# Mutations at the interface between a nanobody and PCu(A)C

A methionine on a strand of the target, the copper chaperone PCu(A)C from unclassified Ignavibacteria, lies where CDR1 and CDR3 of the starting nanobody meet. Other methionines surround it, forming a flexible, largely nonpolar surface.

Target sequence: MKFLLAVISLFFIQPDTIEIENAWIRNASTGMTTALFFDIINNGGKADTLSKVECSAAEIVQIHETFEDGDMMGMREVEAVIIEAHSTFSFKPMHHHVMLIKLKKDLKEGDKVDVVLQFNKAGKIKLQAEVKKMTMGKMKKNMH

Starting nanobody: EVQLVESGGGLVQAGGSLRLSCVASGIKSRLPFMAWYRQPPGNERDWVATIVGGIITYADSVKGRFTVSRDNAKNTLYLQMNSLEPEDTATYYCWDFMVDIWGQGTLVTVSS

Folding the sequences together gives this model.
């Protein structure tokens, strides 16, 4: 009696994946404004769009970009950020960042803060950002 | 290189007013994210007020007495301080988020 073993190889098509790495928030007190930073890794074959960030630690949450205007630099709110296929998009100082305006509580070094990133294709991605103490700029004498 | 210079401090009697200025130089940005801090004698720096994209927030201890404004053409941030109290005595600093720098500070002394 011969058993014929038919091996059905079922390839699960993995959905395009968005990974978030290095999420951190600058420490700040209640009522202050601070910023959230992270790297977005799009491992997928299609572009995706970050369209909203949620963080209950702040009253207002906005995505901002840095821009040049002549010999001046500034920042402005943007509605969305496009993350190209097979790319990494970094939110970091002097680039894109998430503003956390009017904090509802103190954010102390070592705290973990819940954050939700809303992507048009990947949907909601939940993560925790670590609160880091940024080095307070030393009070440097203005030495000429 | 970016520098922040505070001015306008001095001695004032309780109930009086002062306007502090913070002038930014050596930066290309319009300084859209700035704050005022103060350091009372012998204490840590305390947050006073923040301005981001036209949104201004205040510490509870100064709400209704202090007003932040900005002149983008002059790269100057202002702190109008009214109804000053002796506990407002401190060195006042401005701070810029974009480059994470502080000014040298300006001393405000409020006498009773």
């Amino acid at each position: 009696m011969k058993f014929l073993l038919a091996v059905i190889s079922l390839f699960f098509i993995q959905p395009d994946t968005i990974e978030i790495e290095n999420a951190w928030i600058r420490n700040a007190s209640t009522g202050m404004t601070t910023a959230l930073f992270f790297d977005i890794i799009n491992n997928g074959g299609k572009a995706d769009t970050l369209s909203k960030v949620e963080c209950s630690a702040a009253e207002i949450v906005q995505i901002h970009e840095t821009f040049e205007d002549g010999d001046m630099m500034g920042m402005r709110e943007v509605e969305a950020v496009i993350i190209e296929a097979h790319s990494t998009f970094s939110f970091k100082p002097m680039h894109h960042h998430v503003m956390l305006i009017k904090l509802k509580k103190d954010l102390k070094e070592g705290d973990k803060v819940d954050v939700v990133l809303q992507f048009n294709k990947a949907g909601k991605i939940k993560l925790q950002a670590e609160v880091k103490k940024m080095t307070m700029g030393k009070m440097k004498k203005n030495m000429h | 290189e970016v520098q922040l210079v505070e001015s306008g401090g001095g001695l004032v009697q309780a109930g009086g007013s002062l306007r502090l200025s913070c002038v930014a130089s050596g930066i290309k940005s319009r300084l859209p994210f700035m704050a005022w801090y103060r350091q009372p004698p012998g204490n840590e720096r305390d947050w006073v007020a923040t301005i981001v994209g036209g949104i201004i927030t205040y510490a509870d201890s100064v709400k209704g007495r202090f007003t932040v404004s900005r002149d983008n053409a002059k790269n100057t941030l202002y702190l109008q301080m009214n109804s000053l109290e002796p506990e407002d005595t401190a060195t006042y600093y401005c701070w810029d988020f974009m480059v994470d720098i502080w000014g040298q500070g300006t001393l405000v002394t409020v006498s009773s």

That methionine is target M75. Numbering is sequential along each chain and follows no antibody scheme. Each variant mutates the running best nanobody and is compared with it. All structures and outcomes are computed predictions, and none has been confirmed by experiment.

## 1. T57V

T57V scores level with the starting design and is not kept. This CDR2 position still touches target K102, but without a hydroxyl it loses its hydrogen bond to the backbone of target G31, and the pose shifts. That bond appears dispensable.

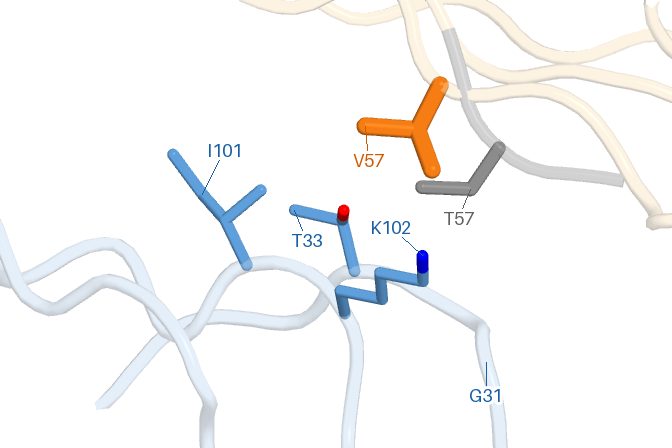
T57V near target G31 and K102, with the old side chain gray, the new one orange and target residues blue. Each close-up shows one of several predicted models, with close polar atoms joined by dashes; the description keeps to bonds found in a majority of the models.

## 2. F33V+G53L

F33V+G53L gives a large predicted gain and becomes the running best. In CDR1, V33 keeps target M75 and M99 but releases target T33. In CDR2, L53 reaches target H64 and R76, where glycine had no steady contact. The pose shifts, bringing binder V52 against target I101 and binder F97 against target M99. A closer fit is plausible, though neither mutation is tested alone.

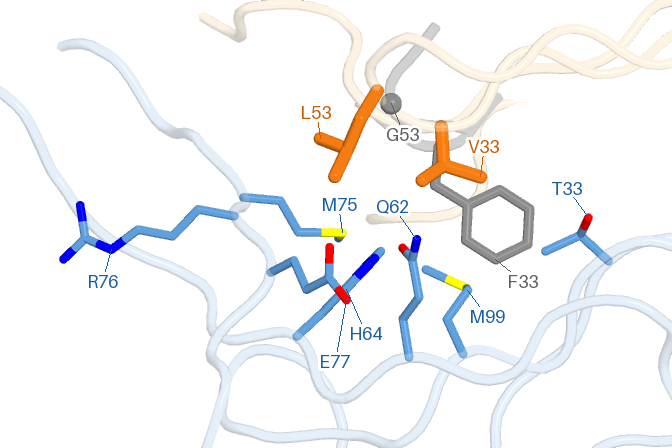
F33V+G53L with target H64, M75, R76 and M99.

## 3. L53Y+M98I+D100E

L53Y+M98I+D100E scores below the running best and is dropped. Binder Y53 trades target R76 for a hydrogen bond to the target M75 backbone. In CDR3, I98 adds target G74, while E100 preserves the salt bridge to target R26. As the pose shifts, binder P32 and F97 leave target M75, which may outweigh the additions.

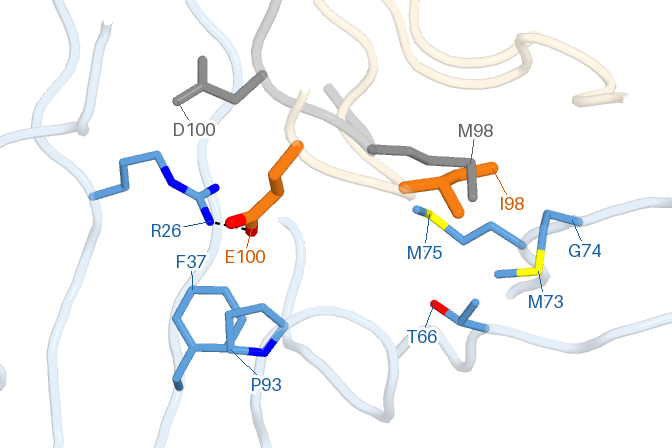
M98I and D100E with target R26, G74, M75 and P93.

## 4. K28R+P32S+M98L

K28R+P32S+M98L scores far above the running best and replaces it. In CDR1, S32 gains a hydrogen bond to the target M75 backbone that proline cannot donate. Binder L98 extends its packing beyond target M73 and M75 to T66, G74 and M94. Binder R28 swaps a salt bridge with target D71 for a hydrogen bond to its backbone, and binder D100 loses its salt bridge to target R26. Packing and backbone bonds seem to matter more than these charge pairs, but the credit cannot be divided.

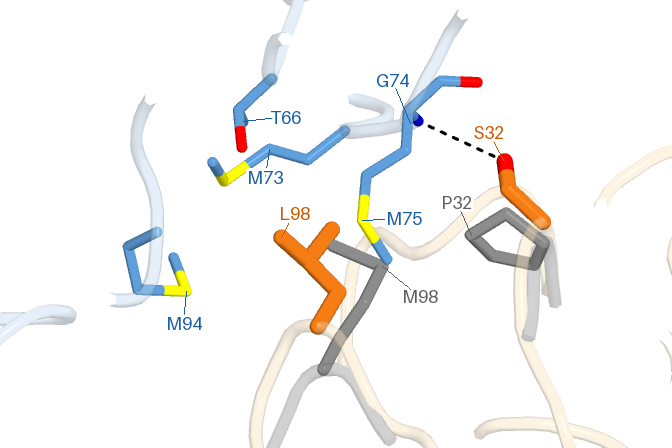
M98L and P32S with target T66, G74, M75 and M94.

## 5. V33F+I55Q+L98I

V33F+I55Q+L98I brings a large predicted loss and is discarded. No reliable pose emerges, so the new contacts are unknown. The mutations restore bulk beside target M75 and M99, put a polar group where binder I55 met target I60 and I101, and move the branch of binder L98. Any could contribute.

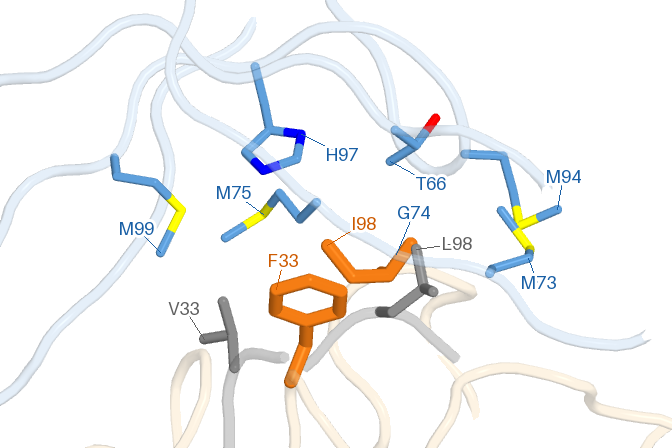
L98I and V33F with target M75, M94 and M99.

## 6. T57A+L98G

T57A+L98G makes no clear difference, so the running best stays. Binder A57 still meets target K102, whereas G98 only grazes the patch that leucine covered. Binder V99 picks up target M73, perhaps compensating, but the contacts do not fully explain why so much packing can go.

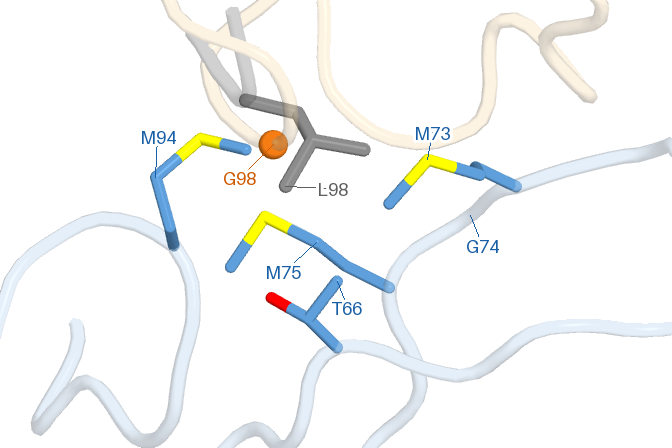
L98G with target T66, M75 and M94.

## 7. S32R+T57D+D100W

S32R+T57D+D100W falls far below the running best and is dropped. The nanobody cannot be placed with confidence. Binder S32 had fitted against target M75, T57 against target K102, and D100 against target M136 and M139. Crowding by arginine or tryptophan is one possible cause.

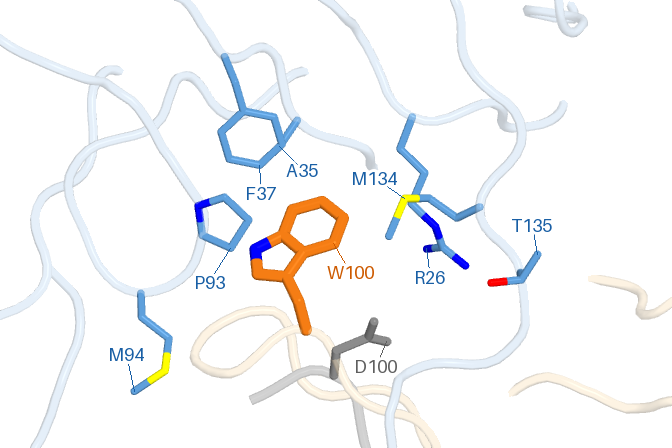
D100W with target R26, P93 and M94.

## 8. V52I

V52I alone causes a large predicted loss and is rejected. Valine in CDR2 rests on target T33, M99 and I101, while isoleucine yields no dependable pose. Such sensitivity to one added carbon suggests a tightly enclosed position.

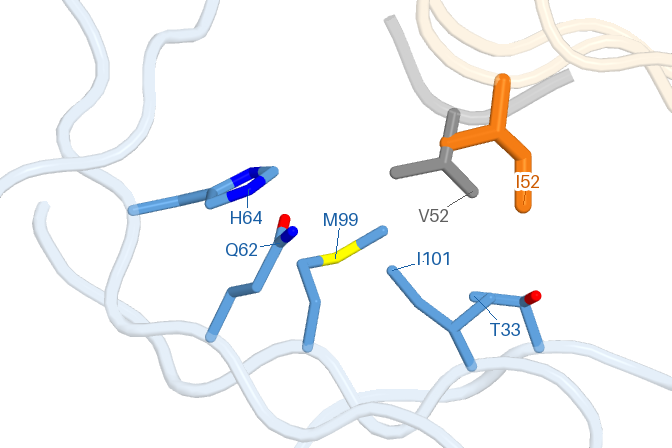
V52I with target T33, M99 and I101.

## 9. V33D

V33D scores far below the running best and is not kept. Aspartate retains target M75 but loses target M99, and neighbouring binder S32 loses both its packing and its hydrogen bond to target M75. Burying a charge among methionines is probably costly.

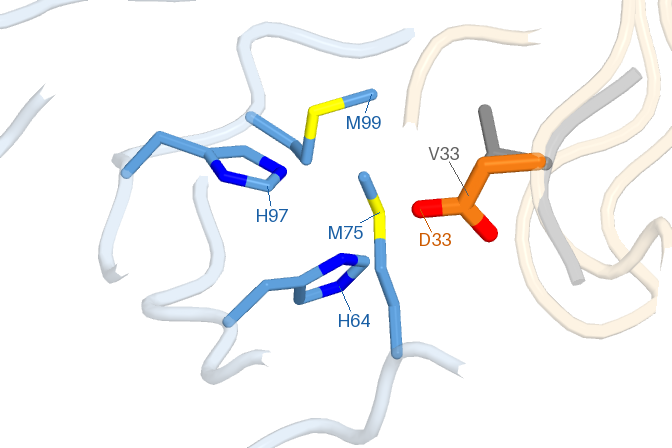
V33D with target M75, H97 and M99.

## 10. S29N

S29N produces a predicted loss, so serine stays. This CDR1 residue brushes target M72 and M73 as serine and only M73 as asparagine. Binder V99 also leaves target M94. These small changes offer no clear explanation.

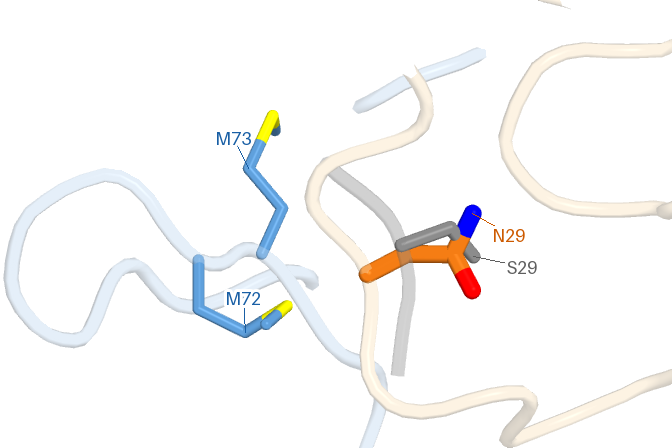
S29N with target M72 and M73.

## 11. V99L

V99L yields a predicted gain and is carried forward. Like valine, leucine in CDR3 lies against target M94. Elsewhere, binder E1 reaches target K140, binder S32 meets target G74, and framework W102 hydrogen-bonds to the target G137 backbone. The longer side chain may help seat the surrounding interface.

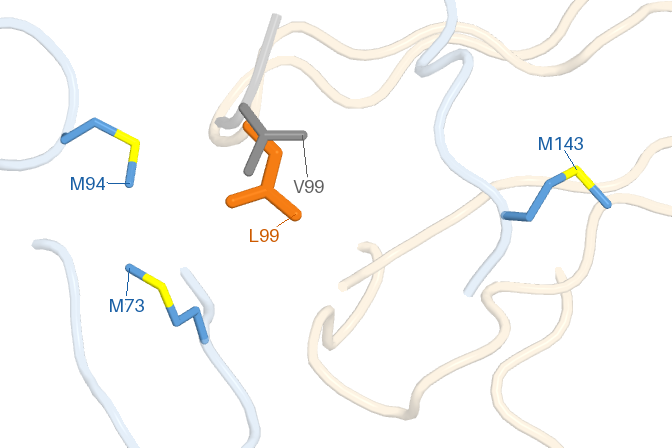
V99L with target M73, M94 and M143.

## 12. S32W+I55D+L99Y

With S32W+I55D+L99Y the predicted loss is large, and the running best stands. No trustworthy pose is found. Large rings replace the residues that touched target M75 and M94, and a charge replaces the nonpolar partner of target I60 and I101. Their effects cannot be separated.

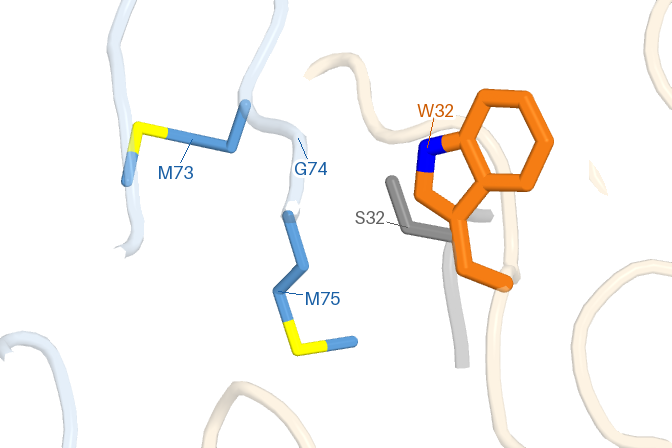
S32W with target M73, G74 and M75.

## 13. L98F

L98F scores far below the running best and is discarded. The ring keeps most of leucine's partners but loses target G74. Binder S32 also leaves that glycine, and binder R30 loses its packing against target M73. The added bulk may push CDR1 off the target strand.

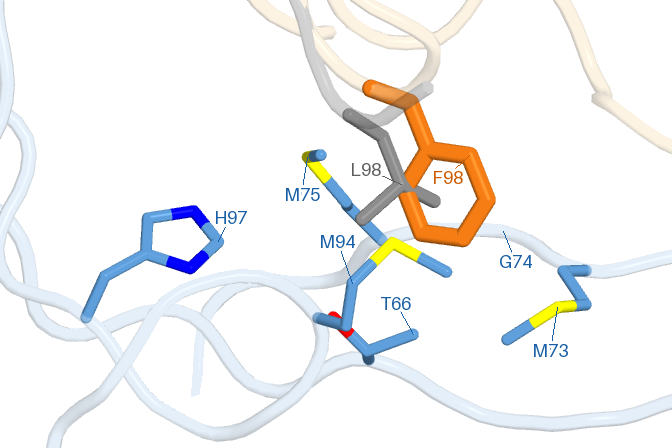
L98F with target M73, G74, M75 and M94.

## 14. L99H

L99H is about even with the running best, which keeps its leucine. Histidine only skims target M73 and M94, where leucine sat against M94. Firm packing at this position therefore seems optional.

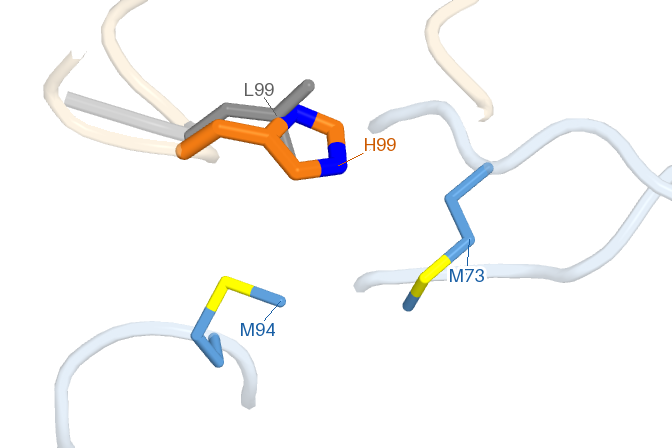
L99H with target M73 and M94.

## 15. I56T

I56T scores above the running best and takes its place. Neither side chain at this CDR2 position steadily touches the target, and binder E1 loses target K140. The contacts do not account for the gain, although a polar residue may better suit a position outside the interface.

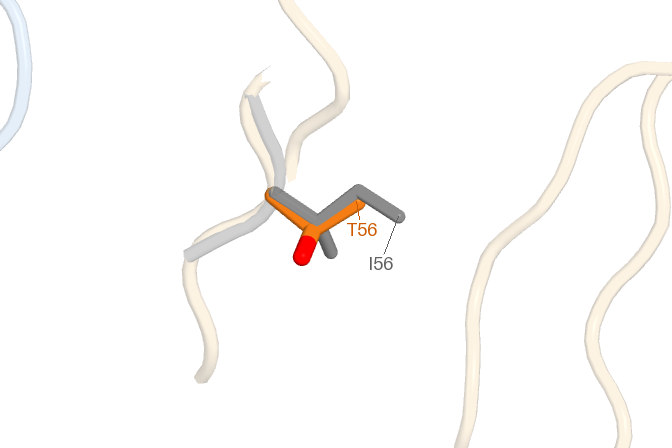
I56T, with no target residue close enough to draw.

## 16. I27F+L98Y

I27F+L98Y leads to a large predicted loss and is dropped. In CDR1, F27 gives up isoleucine's faint contact with target D71. Binder Y98 and S32 lose target G74, and binder R30 loses its packing against target M73. The resemblance to L98F points to the ring at 98, though I27F may contribute.

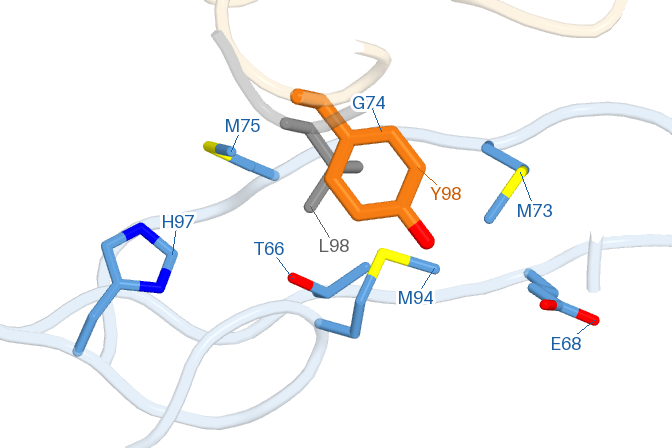
L98Y with target T66, M73, G74 and M75.

## 17. D100H

D100H scores below the running best and is not kept. Aspartate touches target M136 and hydrogen-bonds to the target G137 backbone, whereas histidine bonds to target R26 and touches target P93. Binder F97 meanwhile moves from target T34 and A35 to T33. This rearrangement of CDR3 contacts may explain the loss.

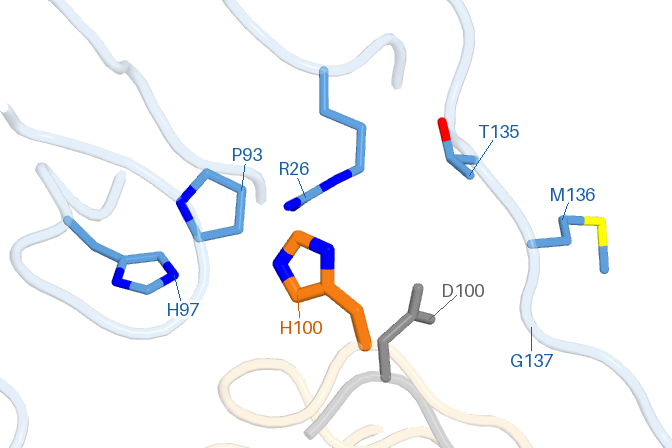
D100H with target R26, P93, M136 and G137.

## 18. S29L+V52Y+F97D

S29L+V52Y+F97D shows a large predicted loss and is rejected. Its pose is too uncertain to give contacts. Binder S29 had only brushed the target, but Y52 enlarges a position that did not tolerate isoleucine, and D97 puts a charge where a ring covered target T34, A35 and M99. No single cause is isolated.

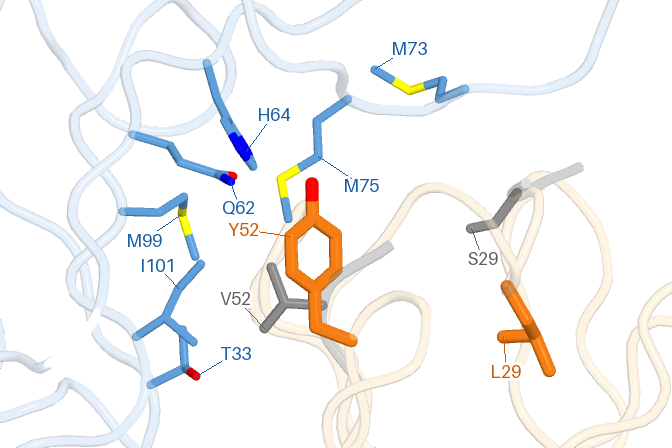
V52Y and S29L with target T33, M73, M99 and I101.

## The overall best design

Variant 15 is the overall best, carrying K28R+P32S+F33V+G53L+I56T+M98L+V99L. It scores far above the starting design, and its interface is predicted with confidence.

Final nanobody: EVQLVESGGGLVQAGGSLRLSCVASGIRSRLSVMAWYRQPPGNERDWVATIVLGITTYADSVKGRFTVSRDNAKNTLYLQMNSLEPEDTATYYCWDFLLDIWGQGTLVTVSS

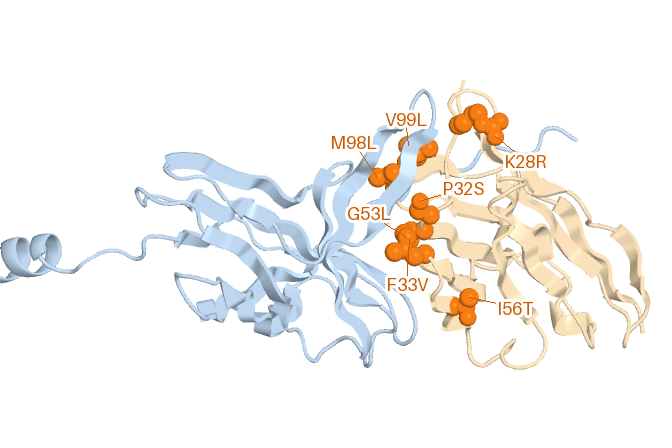
The final complex, with the target pale blue, the binder pale orange and side chains that differ from the start as orange spheres.

## What this target wants from a binder

The predictions favor compact nonpolar side chains against the methionine-rich face, together with hydrogen bonds to the backbone of target M73 and M75. In CDR1, R28, R30 and a small S32 supply those bonds, while V33 covers target M75 and M99. In CDR2, valine is preferred at 52, and the best design has L53 on target H64 and R76, I55 on target I60 and I101, and threonine at 56.

In CDR3, the favored arrangement is F97, L98, L99 and D100, although glycine at 98 (alongside T57A) and histidine at 99 are tolerated. Framework residues including Y37, W47 and W102 cover the target loops but are untested.

The clearest things to avoid are a negative charge at binder position 33, extra bulk at 52 and an aromatic ring at 98. Asparagine at 29 and histidine at 100 bring smaller predicted losses. Large residues at 32 and polar ones at 55 are suspect, but appear only in combination with other mutations.